# Mutating a minibinder against a bacterial pyrophosphokinase

The target is bacterial 2-amino-4-hydroxy-6-hydroxymethyldihydropteridine pyrophosphokinase.

Target sequence: MRVAIGLGSSLGDRRRRLELCVRKLNSHPALQLVRLSRWYKSTPLKGGEARGWFLNGVALFQSDIEPISLLAYCRSLEERASRRRARHWGDRTLDLDVLLTEGFVSNDPHLTLPHPAITQRPFVLFPLLEVWPDARDEHLGVAMADVPPPPRPWPWTVGVAARVNMLYLDEPTRS

Starting binder sequence: MTEEEKDIEFLKKYYPEVYELFEKVFSSKGKMKKKINGKWKEYTKEDFKKSFFAVIRKLRKKKEAEEKQ

Structure prediction before any mutation:
């Protein structure tokens, strides 16, 4: 089954951390990376970069494990990243979300699938559609491409960061 | 000690926030569905527990094997 994982980081060498995390996920015997989006930079309008900025992306995997088990693994990766940084409250060294899976839906508030951020955050929706253009919200029965992004003005600037995607397996063949 | 009790102790010791997530989802009244052979079926909290602890057990046994080396 296909599964989309959202990745984010707001501290330190964000790009390196995210790229290493994608390699770690891809090393899991039940996961195989299909596509990795470009990294998107977002900066809160209020306070700007001094208040912190984010890199976000989405990785599409073939998965032999269920969404709940994958979420638990993602939380374990976040926990290890947090232990290696002596950080304050709200530390976002690594943020992993299970966004969307084929054949599984949930309205549980602690495991909502499709993930609510998809329709709320352009830095989630845009990279998701890059890696999974035919994605569907199977709960609502609509294509994700038909879901409007949140109305402007957004509380963040959002743009594609200067790119180095080390696991960009199939995208160069789009000649 | 049962395998489940070992898994819970492992989880509480090494990944307490993950244990908290499990407790929140397991005790929640939220509904989950899974598509099996083209049909949507209810995915119960017991199905969730079984799937979750299967992953935790693999992590625990991997750590135990590393400690024996």
């Amino acid at each position: 089954m296909r599964v989309a994982i959202g990745l984010g980081s707001s501290l330190g060498d964000r790009r390196r951390r995210l790229e290493l995390c994608v390699r770690k996920l891809n090393s899991h015997p039940a996961l195989q990376l299909v596509r990795l989006s470009r990294w998107y930079k977002s900066t809160p309008l209020k306070g700007g970069e001094a208040r912190g900025w984010f890199l976000n992306g989405v990785a599409l995997f073939q998965s032999d494990i269920e969404p709940i088990s994958l979420l638990a693994y993602c939380r374990s990766l976040e926990e290890r990243a947090s232990r290696r940084r002596a950080r304050h409250w709200g530390d976002r060294t690594l943020d992993l979300d299970v966004l969307l899976t084929e054949g599984f839906v949930s309205n549980d508030p602690h495991l909502t699938l499709p993930h609510p951020a998809i329709t709320q955050r352009p830095f989630v929706l845009f990279p998701l559609l890059e890696v999974w253009p035919d994605a569907r919200d199977e709960h609502l029965g609509v294509a994700m491409a038909d879901v409007p992004p949140p109305p402007r003005p957004w509380p963040w600037t959002v743009g594609v960061a200067a790119r180095v995607n080390m696991l960009y397996l199939d995208e160069p063949t789009r000649s | 000690m049962t395998e489940e009790e070992k898994d819970i102790e492992f989880l509480k010791k090494y990944y307490p926030e993950v244990y908290e997530l499990f407790e929140k989802v397991f005790s929640s009244k939220g509904k989950m569905k899974k598509k099996i052979n083209g049909k949507w079926k209810e995915y119960t909290k017991e199905d969730f527990k079984k799937s979750f602890f299967a992953v935790i057990r693999k992590l625990r046994k991997k750590k135990e094997a590393e400690e024996k080396q």

All structures and binding effects described here are computational predictions, not experimental measurements.

## Design 1: G30P and V55H

Predicted affinity falls after the binder mutations G30P and V55H. In a loop, P30 rests against target D108, which glycine only grazes, while helical H55 reaches target I65. However, binder K45 loses its salt bridge to target D108, which may outweigh the added packing. The starting binder remains the current lead.

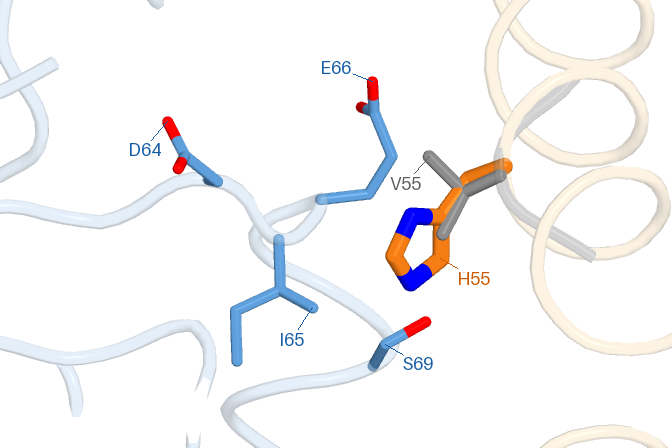
V55H near target D64, I65, E66 and S69, with the old binder overlaid on the new pose (old side chain gray, new orange, target residues blue). The close-ups each come from a single predicted structure, whose polar contacts are dashed; the text follows the consensus of the predictions, so the two can differ.

## Design 2: L21E and K33E

The computed verdict on L21E with K33E is neutral for binding. Helical E21 keeps leucine's contact with target L71 and adds a salt bridge to target R75. On the first strand, E33 retains the backbone pairing with target V105 and hydrogen-bonds to target H139. These polar gains may only repay the cost of shedding water, and neither mutation is kept.

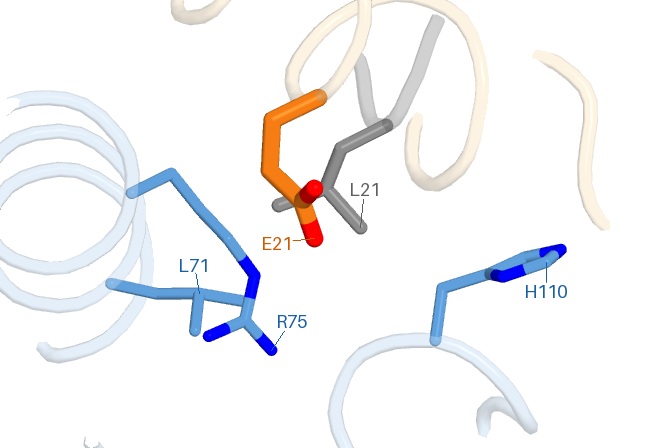
L21E beside target L71, R75 and H110.

## Design 3: Y15H and K34V

With Y15H and K34V, the binder is predicted to bind about as well as before. Loop position 15 skims target S76 with either ring. V34 still lies against target F104 but gives up lysine's salt bridge to target E66, suggesting that this bridge is dispensable. The current lead stands.

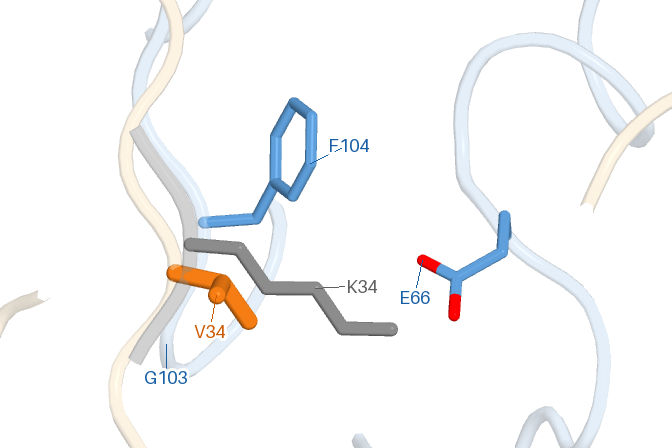
K34V beside target E66, G103 and F104.

## Design 4: V18F and K33R

The modelled grip of the V18F, K33R variant neither tightens nor loosens. Helical F18 extends valine's contact with target A72 to Y73 and S76, and R33 adds packing on target V105. Binder V25 meanwhile loses target H110, perhaps offsetting the gains. Neither mutation is adopted.

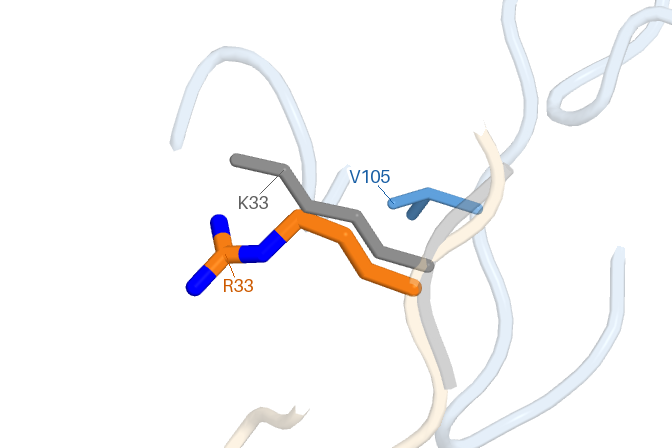
K33R beside target V105.

## Design 5: E17D and K34R

Predicted affinity is essentially unchanged after E17D and K34R. Helical E17 lies against target E79, and the shorter D17 leaves a negative charge near that same acid. R34 reproduces lysine's salt bridge to target E66 and its contact with target F104. Both mutations conserve charge, and the current lead stays.

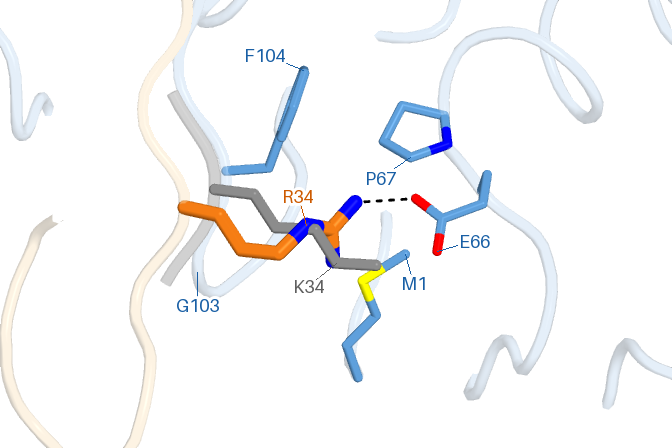
K34R among target M1, E66, P67, G103 and F104.

## Design 6: K24Y and Y43L

K24Y with Y43L is computed to destabilize binding, and the pair is dropped. Y24 meets target H110 as lysine does, although binder V25 shifts from that histidine to target D108. In a loop, L43 preserves contact with target F104 but lacks the hydroxyl that bonds to target E66, a plausible source of the loss.

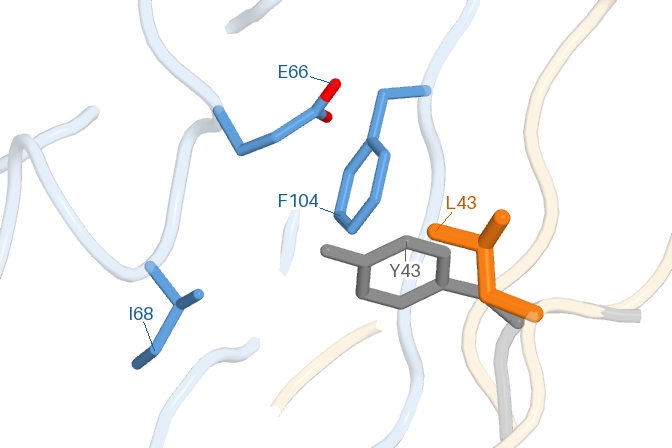
Y43L beside target E66, I68 and F104.

## Design 7: L21I and G30D

With L21I and G30D, the binder is predicted to bind far worse, so neither is kept. In the current lead, L21 touches target L71 and G30 brushes target N107 and D108. The variant cannot be placed reliably on the target, so contacts cannot explain the result.

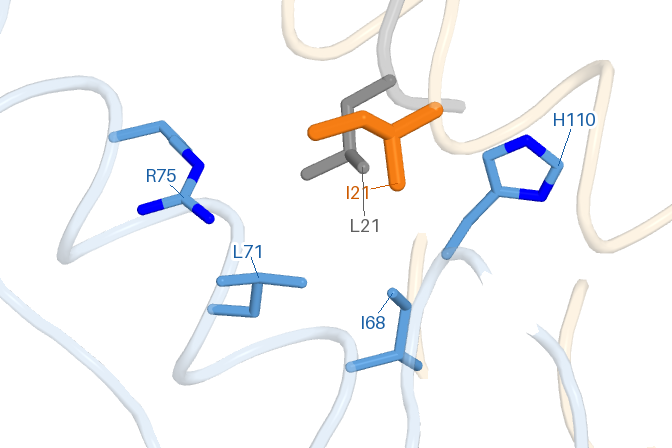
L21I with target I68, L71, R75 and H110.

## Design 8: K34D and Y43N

The modelled grip of the K34D, Y43N variant loosens. Both the salt bridge and the hydrogen bond from these positions to target E66 disappear. D34 still leans on target F104, but N43 hardly reaches it. The variant is discarded, and together with designs 3 and 6 it suggests that Y43 matters more than K34.

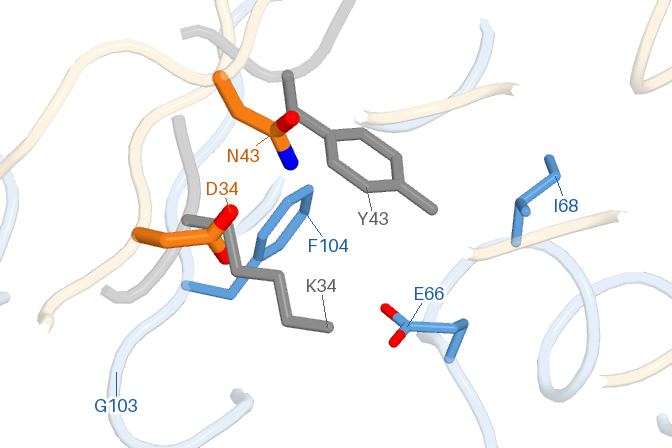
K34D and Y43N near target E66, I68, G103 and F104.

## Design 9: V25I and F48W

Predicted affinity improves greatly after V25I and F48W. I25 keeps valine's contact with target H110 and also reaches target I68, against which W48 sets a larger ring from another helix. Binder M32 gains target L111. Fuller burial of the hydrophobic target I68 is a likely explanation, though neither mutation can be credited alone. This design becomes the current lead.

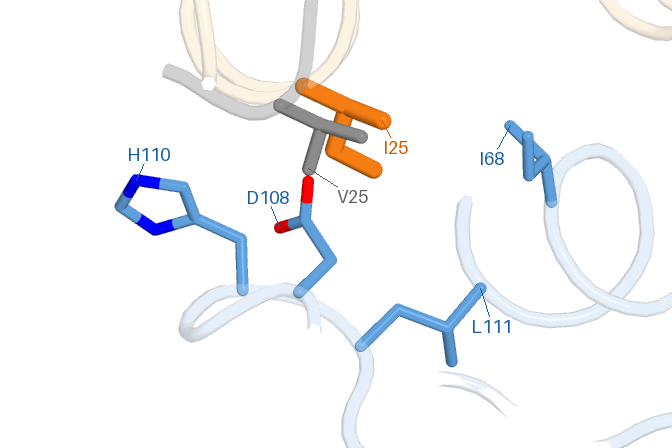
V25I among target I68, D108, H110 and L111.

## Design 10: E17G and K33T

The computed verdict on E17G with K33T is strongly destabilizing for binding. G17 trades packing on target R75 and E79 for a backbone hydrogen bond to the latter. T33 still pairs with the backbone of target V105 but no longer packs against it. Lost packing and glycine's poor helix propensity may both contribute, and the current lead stands.

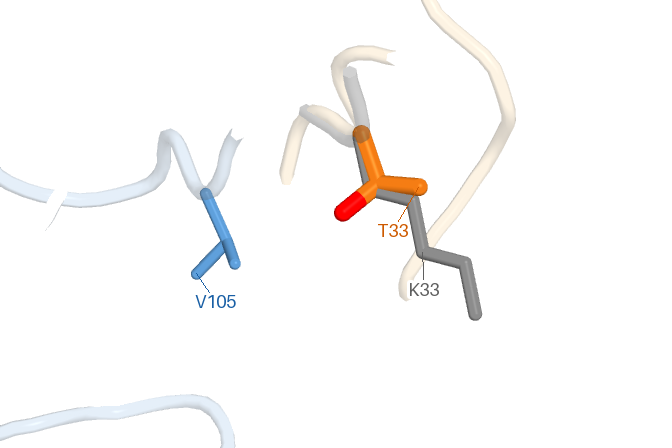
K33T beside target V105.

## Design 11: S28G and L59W

With S28G and L59W, the binder is expected to bind better. Loop residue G28 gives up serine's hydrogen bond to target D108, which binder I25 now touches. On the third helix, W59 covers target A72 and Y73, whereas leucine makes no lasting contact. The broad indole plausibly repays both the lost bond and binder M32's lost packing on target F104 and L111. Both mutations enter the current lead.

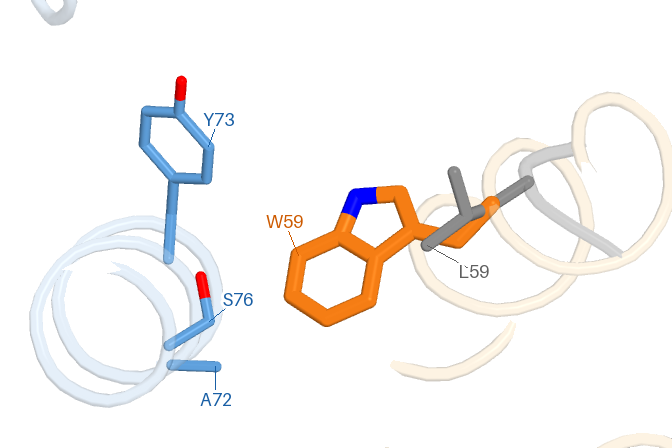
L59W beside target A72, Y73 and S76.

## Design 12: K24H and F52G

The modelled grip of the K24H, F52G variant loosens sharply, and it is set aside. H24 maintains the contact with target H110, but G52 removes a ring from target I68. Binder F22 and F26 now meet that isoleucine, apparently without making up for a missing aromatic side chain and a more flexible helix.

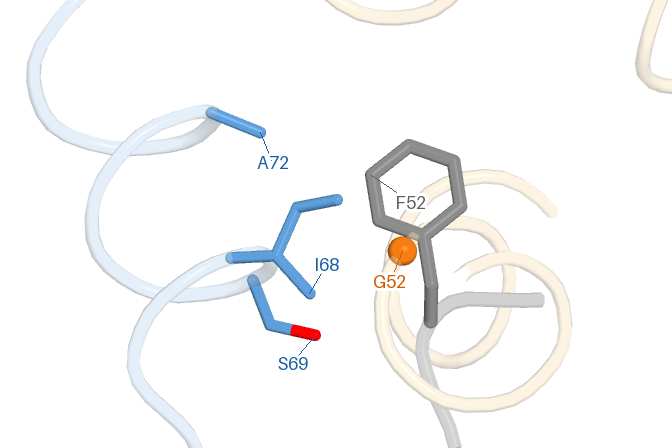
F52G near target I68, S69 and A72.

## Design 13: Y15H and K35Q

Predicted affinity stays about the same after Y15H and K35Q. H15 only grazes target S76, where tyrosine now packs. Q35 loses lysine's salt bridge to target E138 but keeps the backbone bond to target G103, suggesting that strand pairing matters more here than charge. The current lead is retained.

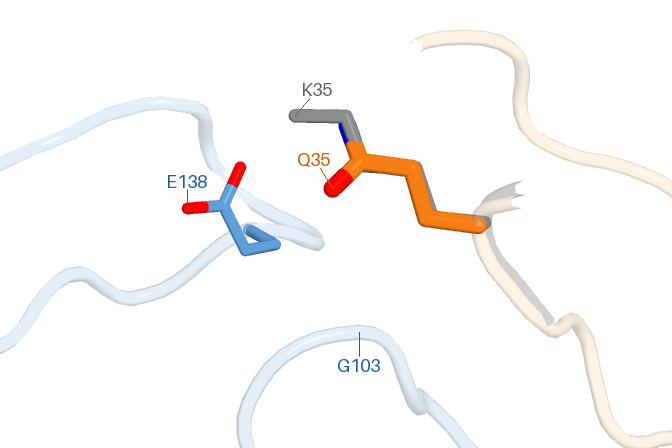
K35Q beside target G103 and E138.

## Design 14: Y15Q and G30H

Y15Q with G30H is computed to destabilize binding severely, and neither is kept. Q15 gives up tyrosine's packing on target S76, binder E17 loses target R75 and E79, and H30 settles against target D108. Each design replacing G30 has fared worse, so the loop may need glycine's flexibility, although a second mutation always clouds the comparison.

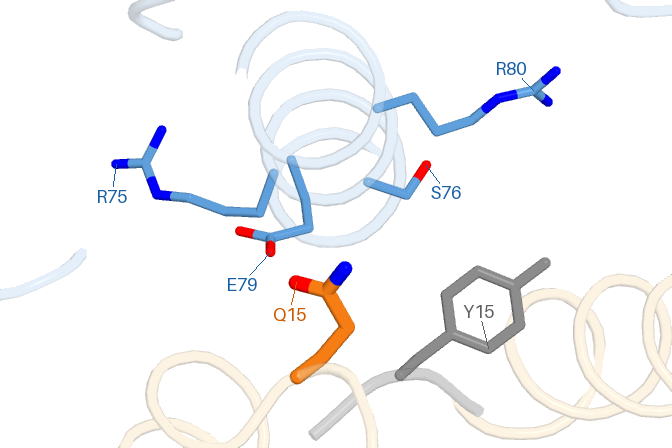
Y15Q near target R75, S76, E79 and R80.

## Design 15: E17Q and K35T

With E17Q and K35T, the binder is predicted to bind much worse, leaving the current lead in place. Q17 removes the like-charge pairing with target E79 and hydrogen-bonds to target R85, but leaves target R75. T35 loses the bridge to target E138. Design 13 tolerates that loss, so suspicion falls on Q17 or on threonine's branched shape.

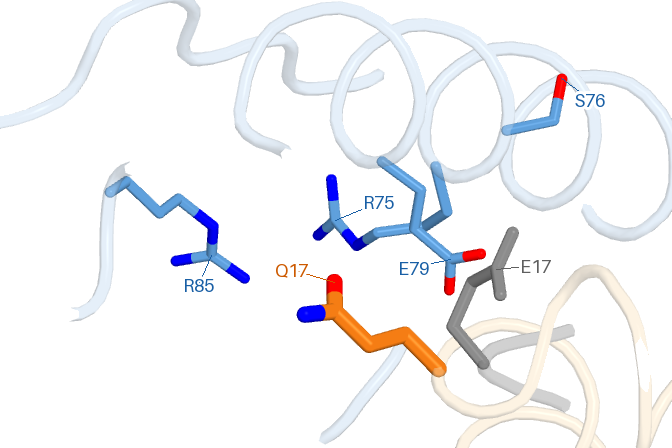
E17Q near target R75, S76, E79 and R85.

## Design 16: L21V and K33R

The modelled grip of the L21V, K33R variant loosens greatly, and it is rejected. The shorter V21 scarcely reaches target L71, while R33 preserves lysine's contacts with target V105. Because design 4 tolerates K33R, V21 is the likelier cause. Valine and isoleucine branch near the backbone and may suit this helical site less than leucine or glutamate.

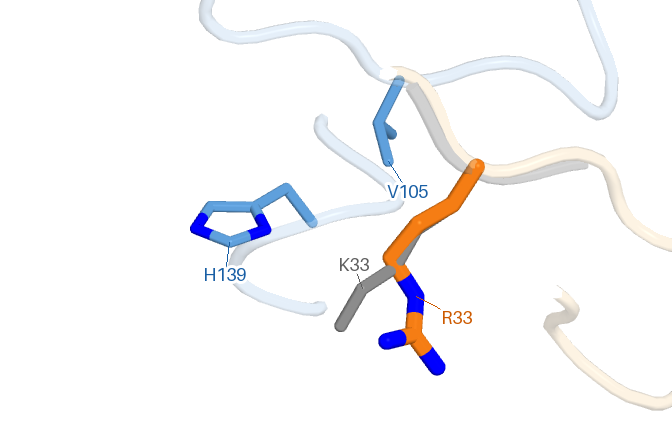
K33R beside target V105 and H139.

## Design 17: E17Q and K31L

Predicted affinity is reduced after E17Q and K31L, so neither is adopted. L31 keeps the loop's backbone bonds to target N107. Q17 again loses target R75, and binder F52 slips off target I68. An acid at position 17 may be useful because the positive target R75 lies nearby.

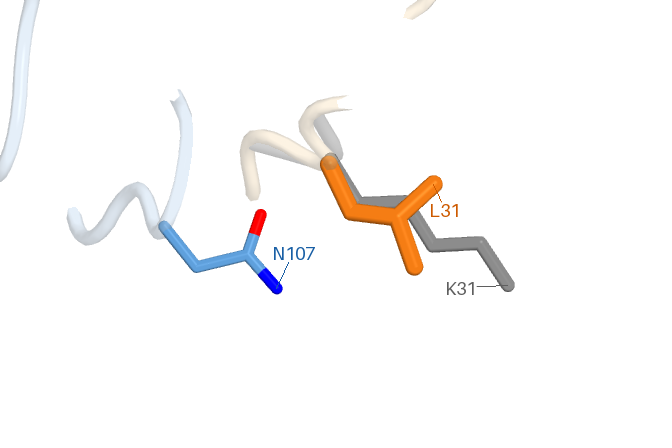
K31L beside target N107.

## What the target wants from a binder

The best design overall is design 11, which carries V25I, S28G, F48W and L59W and is predicted to bind far better than the start.

Final binder sequence: MTEEEKDIEFLKKYYPEVYELFEKIFSGKGKMKKKINGKWKEYTKEDWKKSFFAVIRKWRKKKEAEEKQ

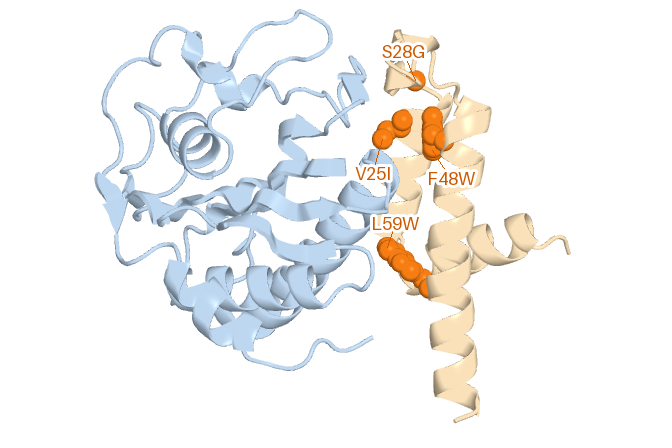
The final complex, with the target pale blue, the binder pale orange and side chains that differ from the start as orange spheres.

The predictions favor generous hydrophobic coverage of the target helix: binder I25, W48 and F52 around target I68, binder L21 on target L71, and binder W59 over target A72 and Y73. Added bulk does not always pay, as the V18F design shows.

They also favor backbone pairing of binder positions 31, 33 and 35 with target N107, V105 and G103. Salt bridges from binder K34 and K35 appear expendable, whereas Y43 seems valuable for offering both a ring to target F104 and a hydroxyl to target E66.

Because the mutations come in pairs, single-position rules remain inferences. With that caution, the predictions favor keeping an acid at binder position 17 and glycine at 30, and avoiding valine or isoleucine at 21 and glycine at 52.